# Side-chain swaps in a minibinder for a RimJ/RimL acetyltransferase

The target is a RimJ/RimL family protein N-acetyltransferase from Chitinophagaceae.

Target sequence: MASTFPVLYTQRLMLRQLHTDDLPALLKYVNNPHITDNIVNFPYPYLEYHAVHRLSYVYQGFVKKSHYVFAMIFRDAEPEELVGEVSLHLNGTGSVAEIGYWIGEPFWGQGITTEAVEAVIRFGFEKLALASIFAECHVDNKGSERVLVRNHMVKQEDKNSVAKYIIHNPAKA

Starting binder: MKLNLTPEEAKELVDAFIKEFNRLFKKMKKGDKEALKKNLKLVKIAFKVQEEILKQHPDLYDN

This is the structural model for those sequences.
């Protein structure tokens, strides 16, 4: 139970840990400059060794409880295919996390990322007892910013063309 | 196969996986295709044993 990676369900999605079997989908969707230009540490071109290294990063995160990387899977997909990720990256005290996300370009504009982010925010507050969650995105990335606004995150001061958003755990008054 | 590990042995095993992932990554960046195959195989093994390691030692890296 506590030793297994959490599985979260939404209306359309299953969110589970990245698997080694997700490697083909990871290479297919991330090898896209519209994705990599907006995500730190996602190089372009995105090569197989980058994806293998990402799997080791995912392993280290859960073993150390330092970051949780959820694969986004449509519940009705056969075969299963990763279409995106939502991740929490905890600070050193485990009280605050940064949330990050990406979704494959064919799936943009459908509210899917908003749905996934909502579930991961709830997990962070309810299961990890985080005090707050923040996100950063480039000010020109309106799609990413819309996800944060729809999740009721509150914009902070812009710095160097980066918008920062935060949401506080309502259970930690 | 089932192993009874002390917390110290479990941590050393996990640390050894991570150290080797990093070593192989440096080789993969230089185009070493055998390092890529080895790293992928090792990552698969690490994921397979992860649940058992954390069942035995759920607080392995707690501060």

All structures and binding effects described here are predicted by computation, and none has been measured.

## L36->H, N39->V and A46->K

In the binder's second helix, L36 rests against target E48 and Y49, N39 against V52, and A46 against Y59. After these swaps, predicted affinity is far lower, and the starting design stays. The variant has no reliable bound position, so its contacts are unknown. A long, charged lysine may fit poorly where alanine meets a ring.

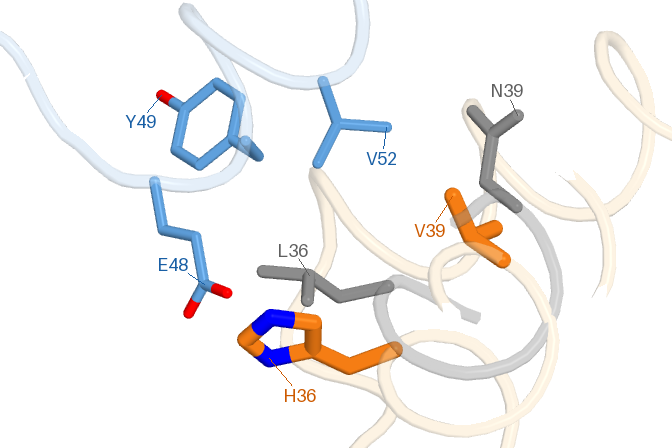
L36->H and N39->V near target E48, Y49 and V52, with old side chains gray, new ones orange and target residues blue. Dashes in these pictures mark polar contacts in a single prediction; the discussion ignores those that don't recur across predictions.

## F25->I, L36->I and A46->V

F25, in the first helix, touches target Y49 and H53, while L36 meets E48 and Y49, and A46 meets Y59. The model suggests that these swaps greatly loosen binding, and they are dropped. Again the placement is uncertain. All three new residues branch at the beta carbon, which could strain the helices.

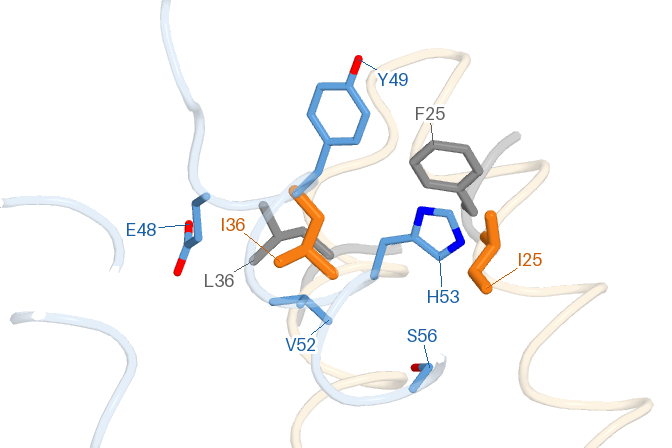
L36->I and F25->I beside target E48, Y49, V52, H53 and S56.

## F17->Y, I18->M and F47->H

Binder F17 touches target Y59, and I18 touches Q60. F47 spans target Q17, T20, L55, V58 and Y59. This variant is predicted to bind more weakly and is set aside.

Y17 has no lasting contact, while M18 adds target K64. H47 hydrogen-bonds to target Q17 and keeps Y59 but loses the rest. A smaller, polar ring probably covers this largely nonpolar patch less well.

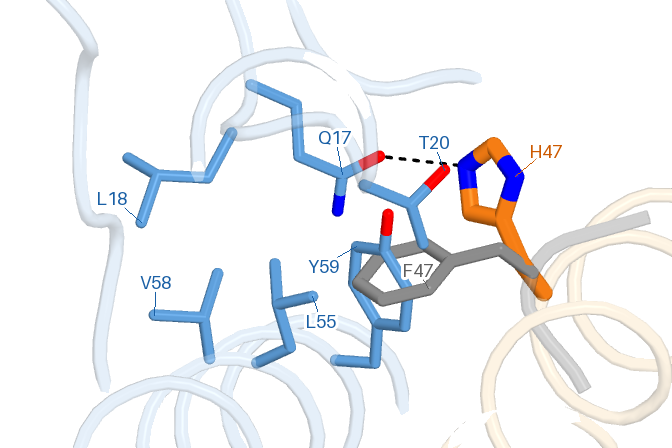
F47->H among target Q17, L18, T20, L55, V58 and Y59.

## L36->D, L40->Y and F47->V

Binder L36 lies against target E48 and Y49, L40 against V52, and F47 across the patch around L55. Computed affinity following these swaps turns out far lower, so none is kept. With no dependable complex, the reasons are guesses: aspartate may repel target E48, and valine may leave the phenylalanine's space unfilled.

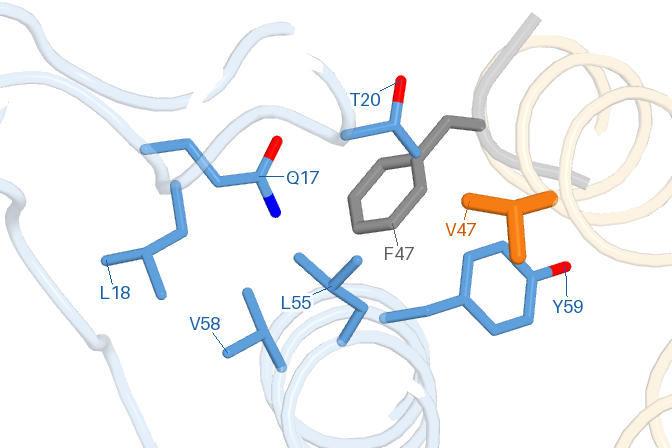
F47->V near target Q17, T20, L55, V58 and Y59, with the variant laid onto the earlier design's pose.

## K19->R

K19, in the binder's first helix, makes no steady target contact. After the swap, predicted affinity is about the same, and lysine stays. Arginine also makes no lasting contact and preserves the charge, which probably explains the indifference.

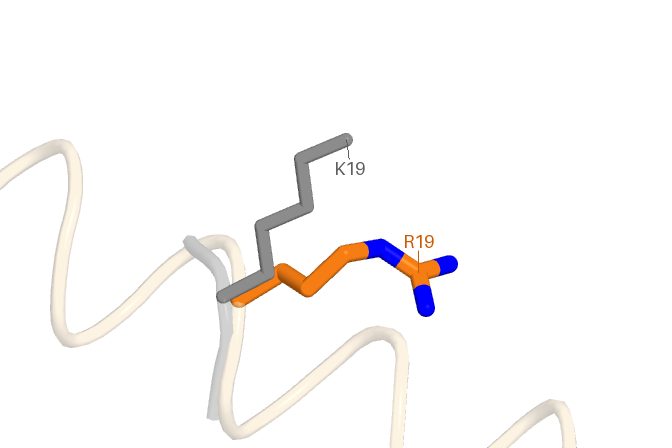
K19->R, with no target residue close enough to draw.

## L40->M, V43->G and N63->F

Binder L40 touches target V52, and V43 touches L55 and S56. The terminal N63 has no steady partner. The modeled complex suggests much looser binding, so the starting design remains.

M40 adds target L23, and F63 finds K65 and L90, but G43 only grazes T20. Glycine likely leaves a hollow and destabilizes the helix, outweighing the added contacts.

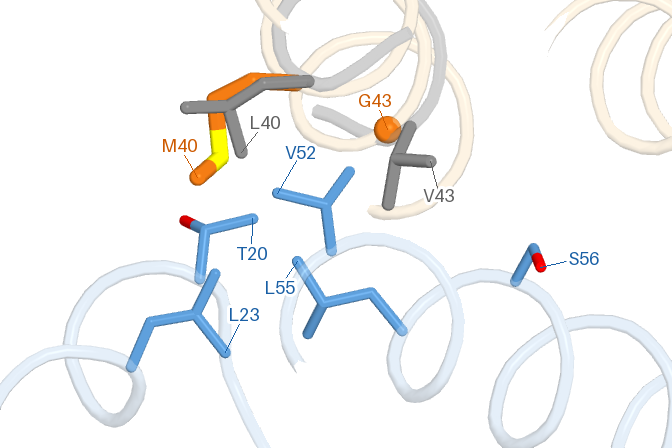
L40->M and V43->G near target T20, L23, V52, L55 and S56.

## F25->A, Q50->M and L54->F

Binder F25 covers target Y49 and H53, Q50 meets Y59, F62 and V63, and L54 meets S3 and F62. This variant is expected to bind far more weakly and is discarded.

A25 scarcely reaches target H53. M50 keeps its neighbors, while F54 trades target F62 for V63 and forms a backbone hydrogen bond with S3. Binder F47 also slips off target L55 and V58. Lost packing at both phenylalanine sites is a plausible cause.

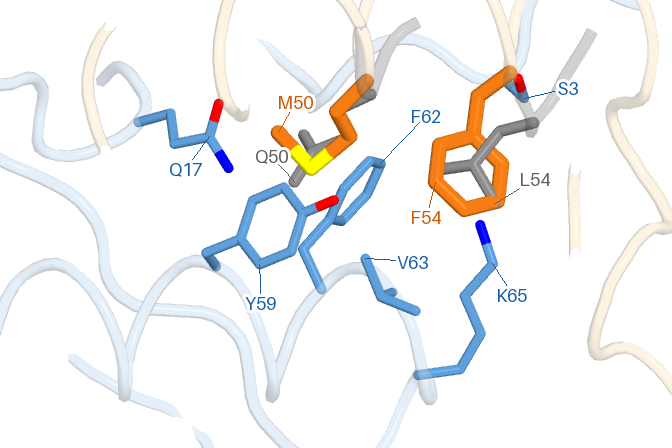
Q50->M and L54->F among target S3, Q17, Y59, F62, V63 and K65.

## V43->L

V43, midway along the second helix, sits against target L55 and S56. Predicted affinity following this swap turns out higher, making this the best design so far.

Leucine keeps both contacts and reaches target V52, although binder L40 loses that residue and F17 loses Y59. The longer side chain probably fills the space better, and leucine also favors helices more than valine does.

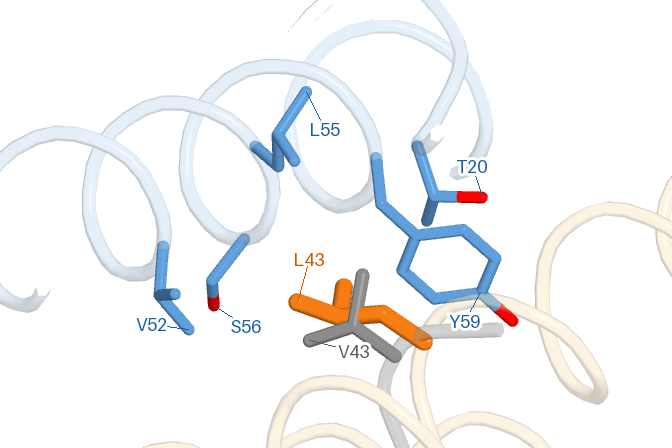
V43->L beside target T20, V52, L55, S56 and Y59.

## F21->L, K41->E and L43->V

Binder F21 touches target S56 and Y59, K41 has no steady partner, and L43 covers V52, L55 and S56. After these swaps, modeled affinity is lower, and the L43 design stands.

L21 keeps only target Y59, E41 stays unengaged, and V43 gives up V52. Undoing the leucine gain likely explains some of the decline.

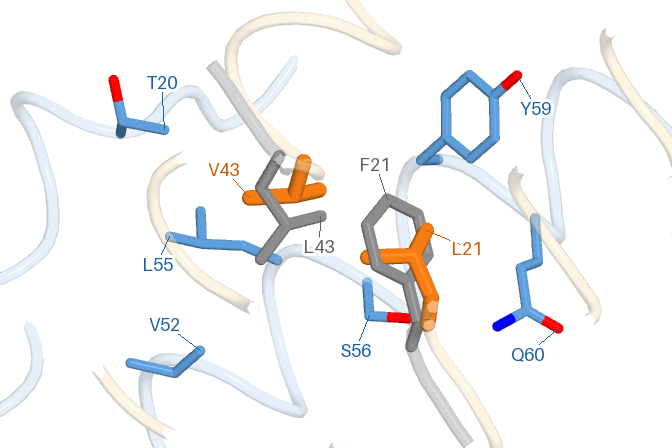
L43->V and F21->L near target V52, L55, S56, Y59 and Q60.

## K29->E, L40->K and E51->D

In the best design so far, K29 touches target Y49, L40 touches T20 and L23, and E51 brushes S3 and T4. The model suggests essentially unchanged binding, so the swaps are not adopted.

K40 forms a salt bridge with target E48, and D51 hydrogen-bonds to the side chain and backbone of T4. E29 nearly leaves target Y49, and binder Q50 loses V63. Gains and losses may cancel.

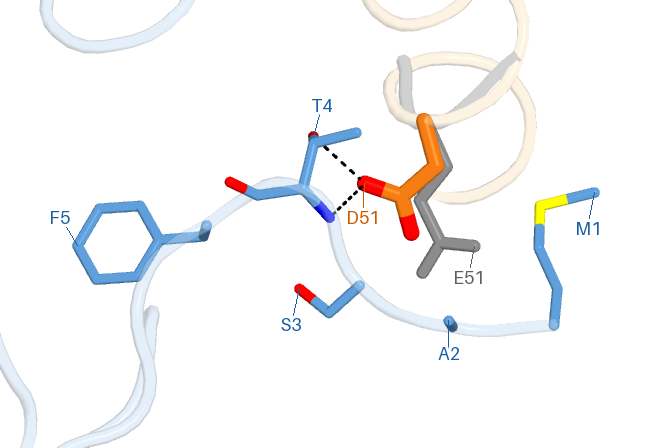
E51->D beside target M1, A2, S3, T4 and F5.

## F21->Y, M28->I and Y61->W

Binder F21 meets target S56 and Y59, M28 meets Y49 and V52, and Y61, in the tail, meets V63 and K64. This variant is predicted to bind much more weakly and is not kept.

Y21 leaves target Y59 and hydrogen-bonds to H53. I28 loses target V52, W61 loses K64, and binder Q50 loses its hydrogen bond to Q17. One new bond apparently cannot offset these scattered losses.

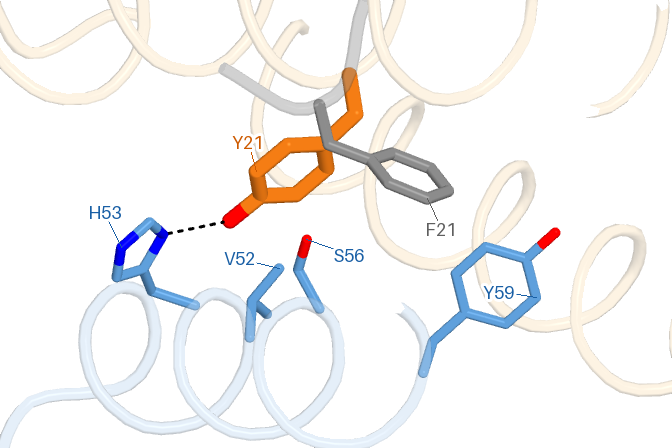
F21->Y near target V52, H53, S56 and Y59.

## F21->L, A46->I and E51->S

Binder F21 and A46 both touch target Y59, F21 also meets S56, and E51 skims S3 and T4. Computed affinity following these swaps turns out lower, so they are dropped.

L21 and I46 keep target Y59, and S51 remains marginal. Binder F25 and K29 lose target Y49, and F47 loses Q17. The bulkier isoleucine may shift the helices.

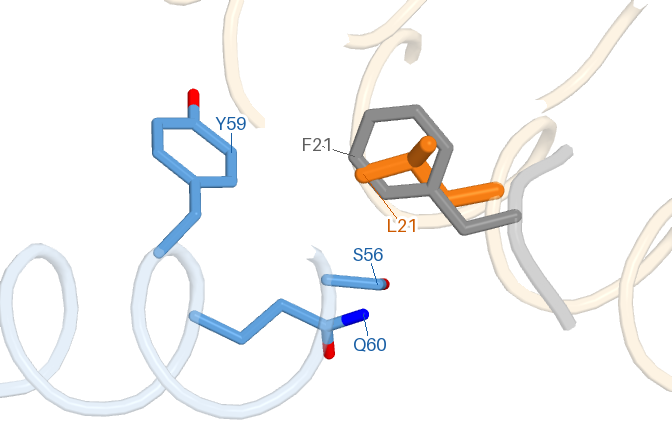
F21->L beside target S56, Y59 and Q60.

## F25->I, K29->R and Q50->N

Binder F25 and K29 share target Y49, with F25 also on H53. Q50 hydrogen-bonds to target Q17 and lies against Y59, F62 and V63. After these swaps, predicted affinity is lower, and the L43 design stays.

I25 keeps only target H53, R29 makes glancing contacts, and N50 keeps only Y59. Asparagine, one carbon shorter, seems unable to span glutamine's site.

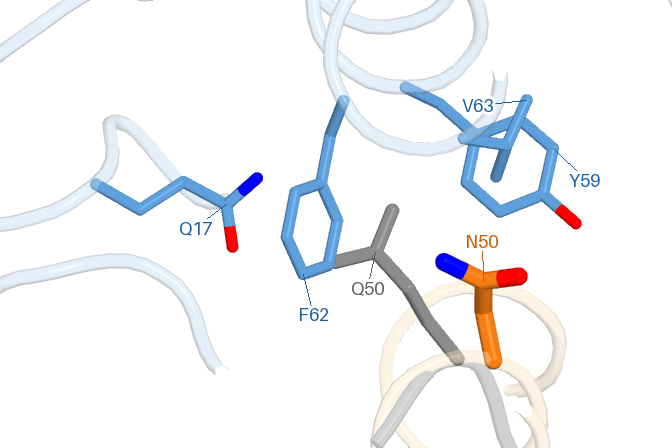
Q50->N among target Q17, Y59, F62 and V63.

## F21->Q, K41->E and E51->D

Binder F21 rests on target S56 and Y59, K41 is unengaged, and E51 hardly reaches S3 and T4. The modeled complex suggests tighter binding, and all three swaps enter the best design so far.

Q21 and its binder neighbor N22 both hydrogen-bond to target Q60. D51 again bonds to the side chain and backbone of target T4, while E41 has no partner. Well-placed polar groups probably help, but no swap can take sole credit, and D51 appeared earlier without a net gain.

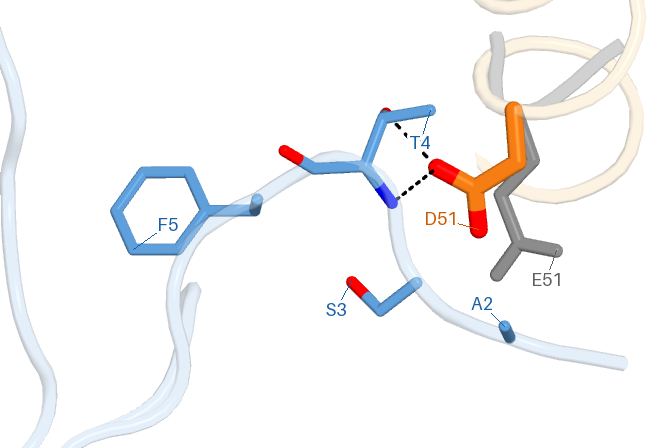
E51->D next to target A2, S3, T4 and F5.

## V14->I, K44->R and D51->E

Binder V14 touches target V63, K44 touches T20, and D51 meets S3 and hydrogen-bonds to T4. This variant is expected to bind more weakly and is set aside.

I14 keeps its partner, but R44 and E51 only brush target T20 and T4. Glutamate has the same charge as aspartate, so the lost bonds suggest that length matters here.

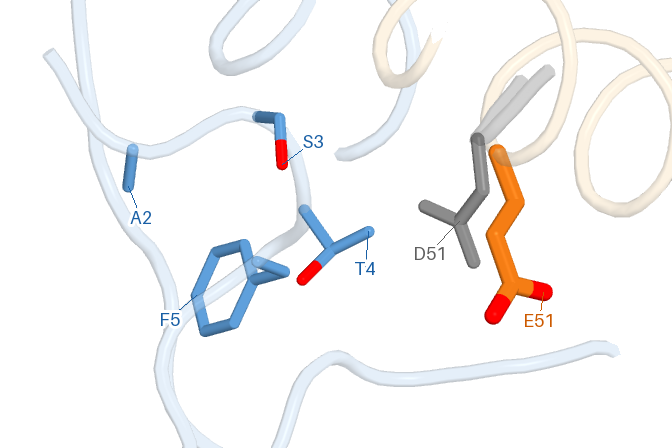
D51->E next to target A2, S3, T4 and F5.

## F25->M

Binder F25 lies against target Y49 and H53. Predicted affinity following this swap turns out lower, so phenylalanine stays.

M25 keeps target H53 and trades Y49 for S56. Binder K29 also loses Y49, and D51 loses its bond to the T4 backbone. A flat ring probably suits this aromatic surface better than a flexible chain, consistent with the designs carrying isoleucine or alanine here.

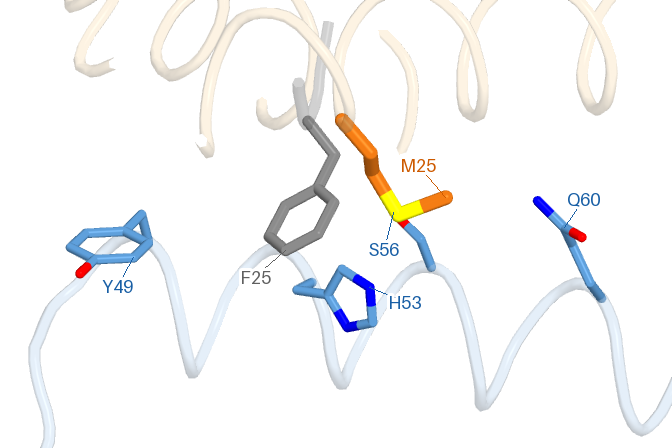
F25->M among target Y49, H53, S56 and Q60.

## V14->T, L36->V and K44->N

Binder V14 touches target V63, L36 touches E48, Y49 and V52, and K44 touches T20. After these swaps, modeled affinity is higher, and all three are kept.

T14 retains target V63, V36 retains E48 and Y49, and N44 adds a hydrogen bond to T20. Binder F17 and I18 gain target Y59, while D51 loses its bond to the T4 backbone. The new bond and added packing may contribute, but the swaps are not separated.

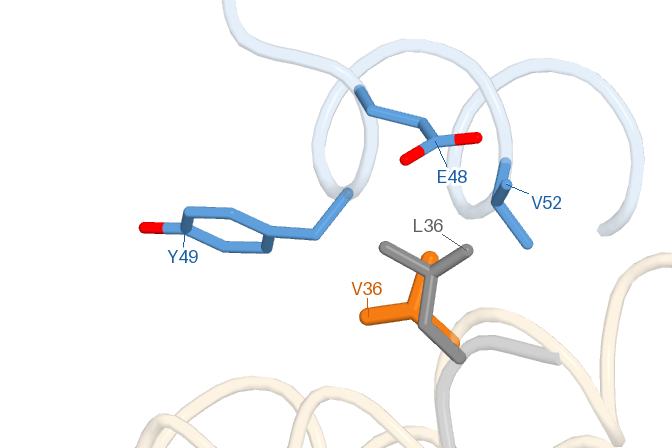
L36->V beside target E48, Y49 and V52.

## The final design

This last design is the best overall. It carries V14->T, F21->Q, L36->V, K41->E, V43->L, K44->N and E51->D, and is predicted to bind far more tightly than the start, with a confidently modeled interface.

Final binder: MKLNLTPEEAKELTDAFIKEQNRLFKKMKKGDKEAVKKNLELLNIAFKVQDEILKQHPDLYDN

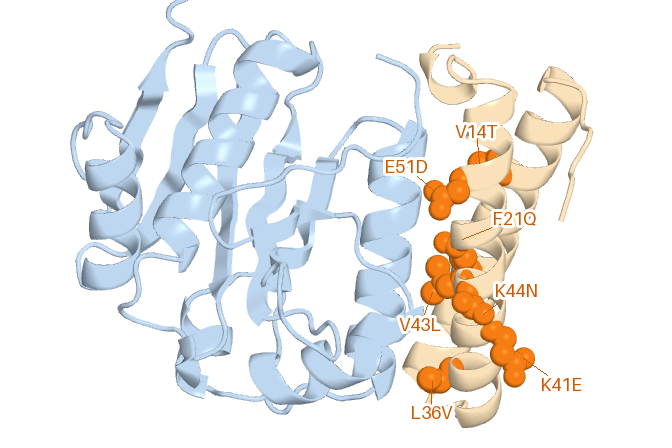
The final complex, with the target pale blue, the binder pale orange and side chains that differ from the start as orange spheres.

## What this target wants from a binder

The predictions favor nonpolar packing along the target helix from Y49 to V63. Leucine at binder position 43, against target V52, L55 and S56, and phenylalanine at 25, against H53, have the clearest support, since single swaps test both. Grouped swaps also favor phenylalanine at 47, by target L55 and Y59, and a small alanine at 46.

Around this core, the models favor polar side chains of the right reach: binder Q21 for target S56 and Q60, N44 for T20, and Q50 for Q17. Aspartate at 51 appears preferable to glutamate near target T4, though its bonds vary between designs.

The predictions discourage glycine at binder position 43, losing the rings at 25 or 47, enlarging 46 and shortening 50, though most of these cautions rest on combined swaps. Extra contacts elsewhere do not appear to make up for lost central packing.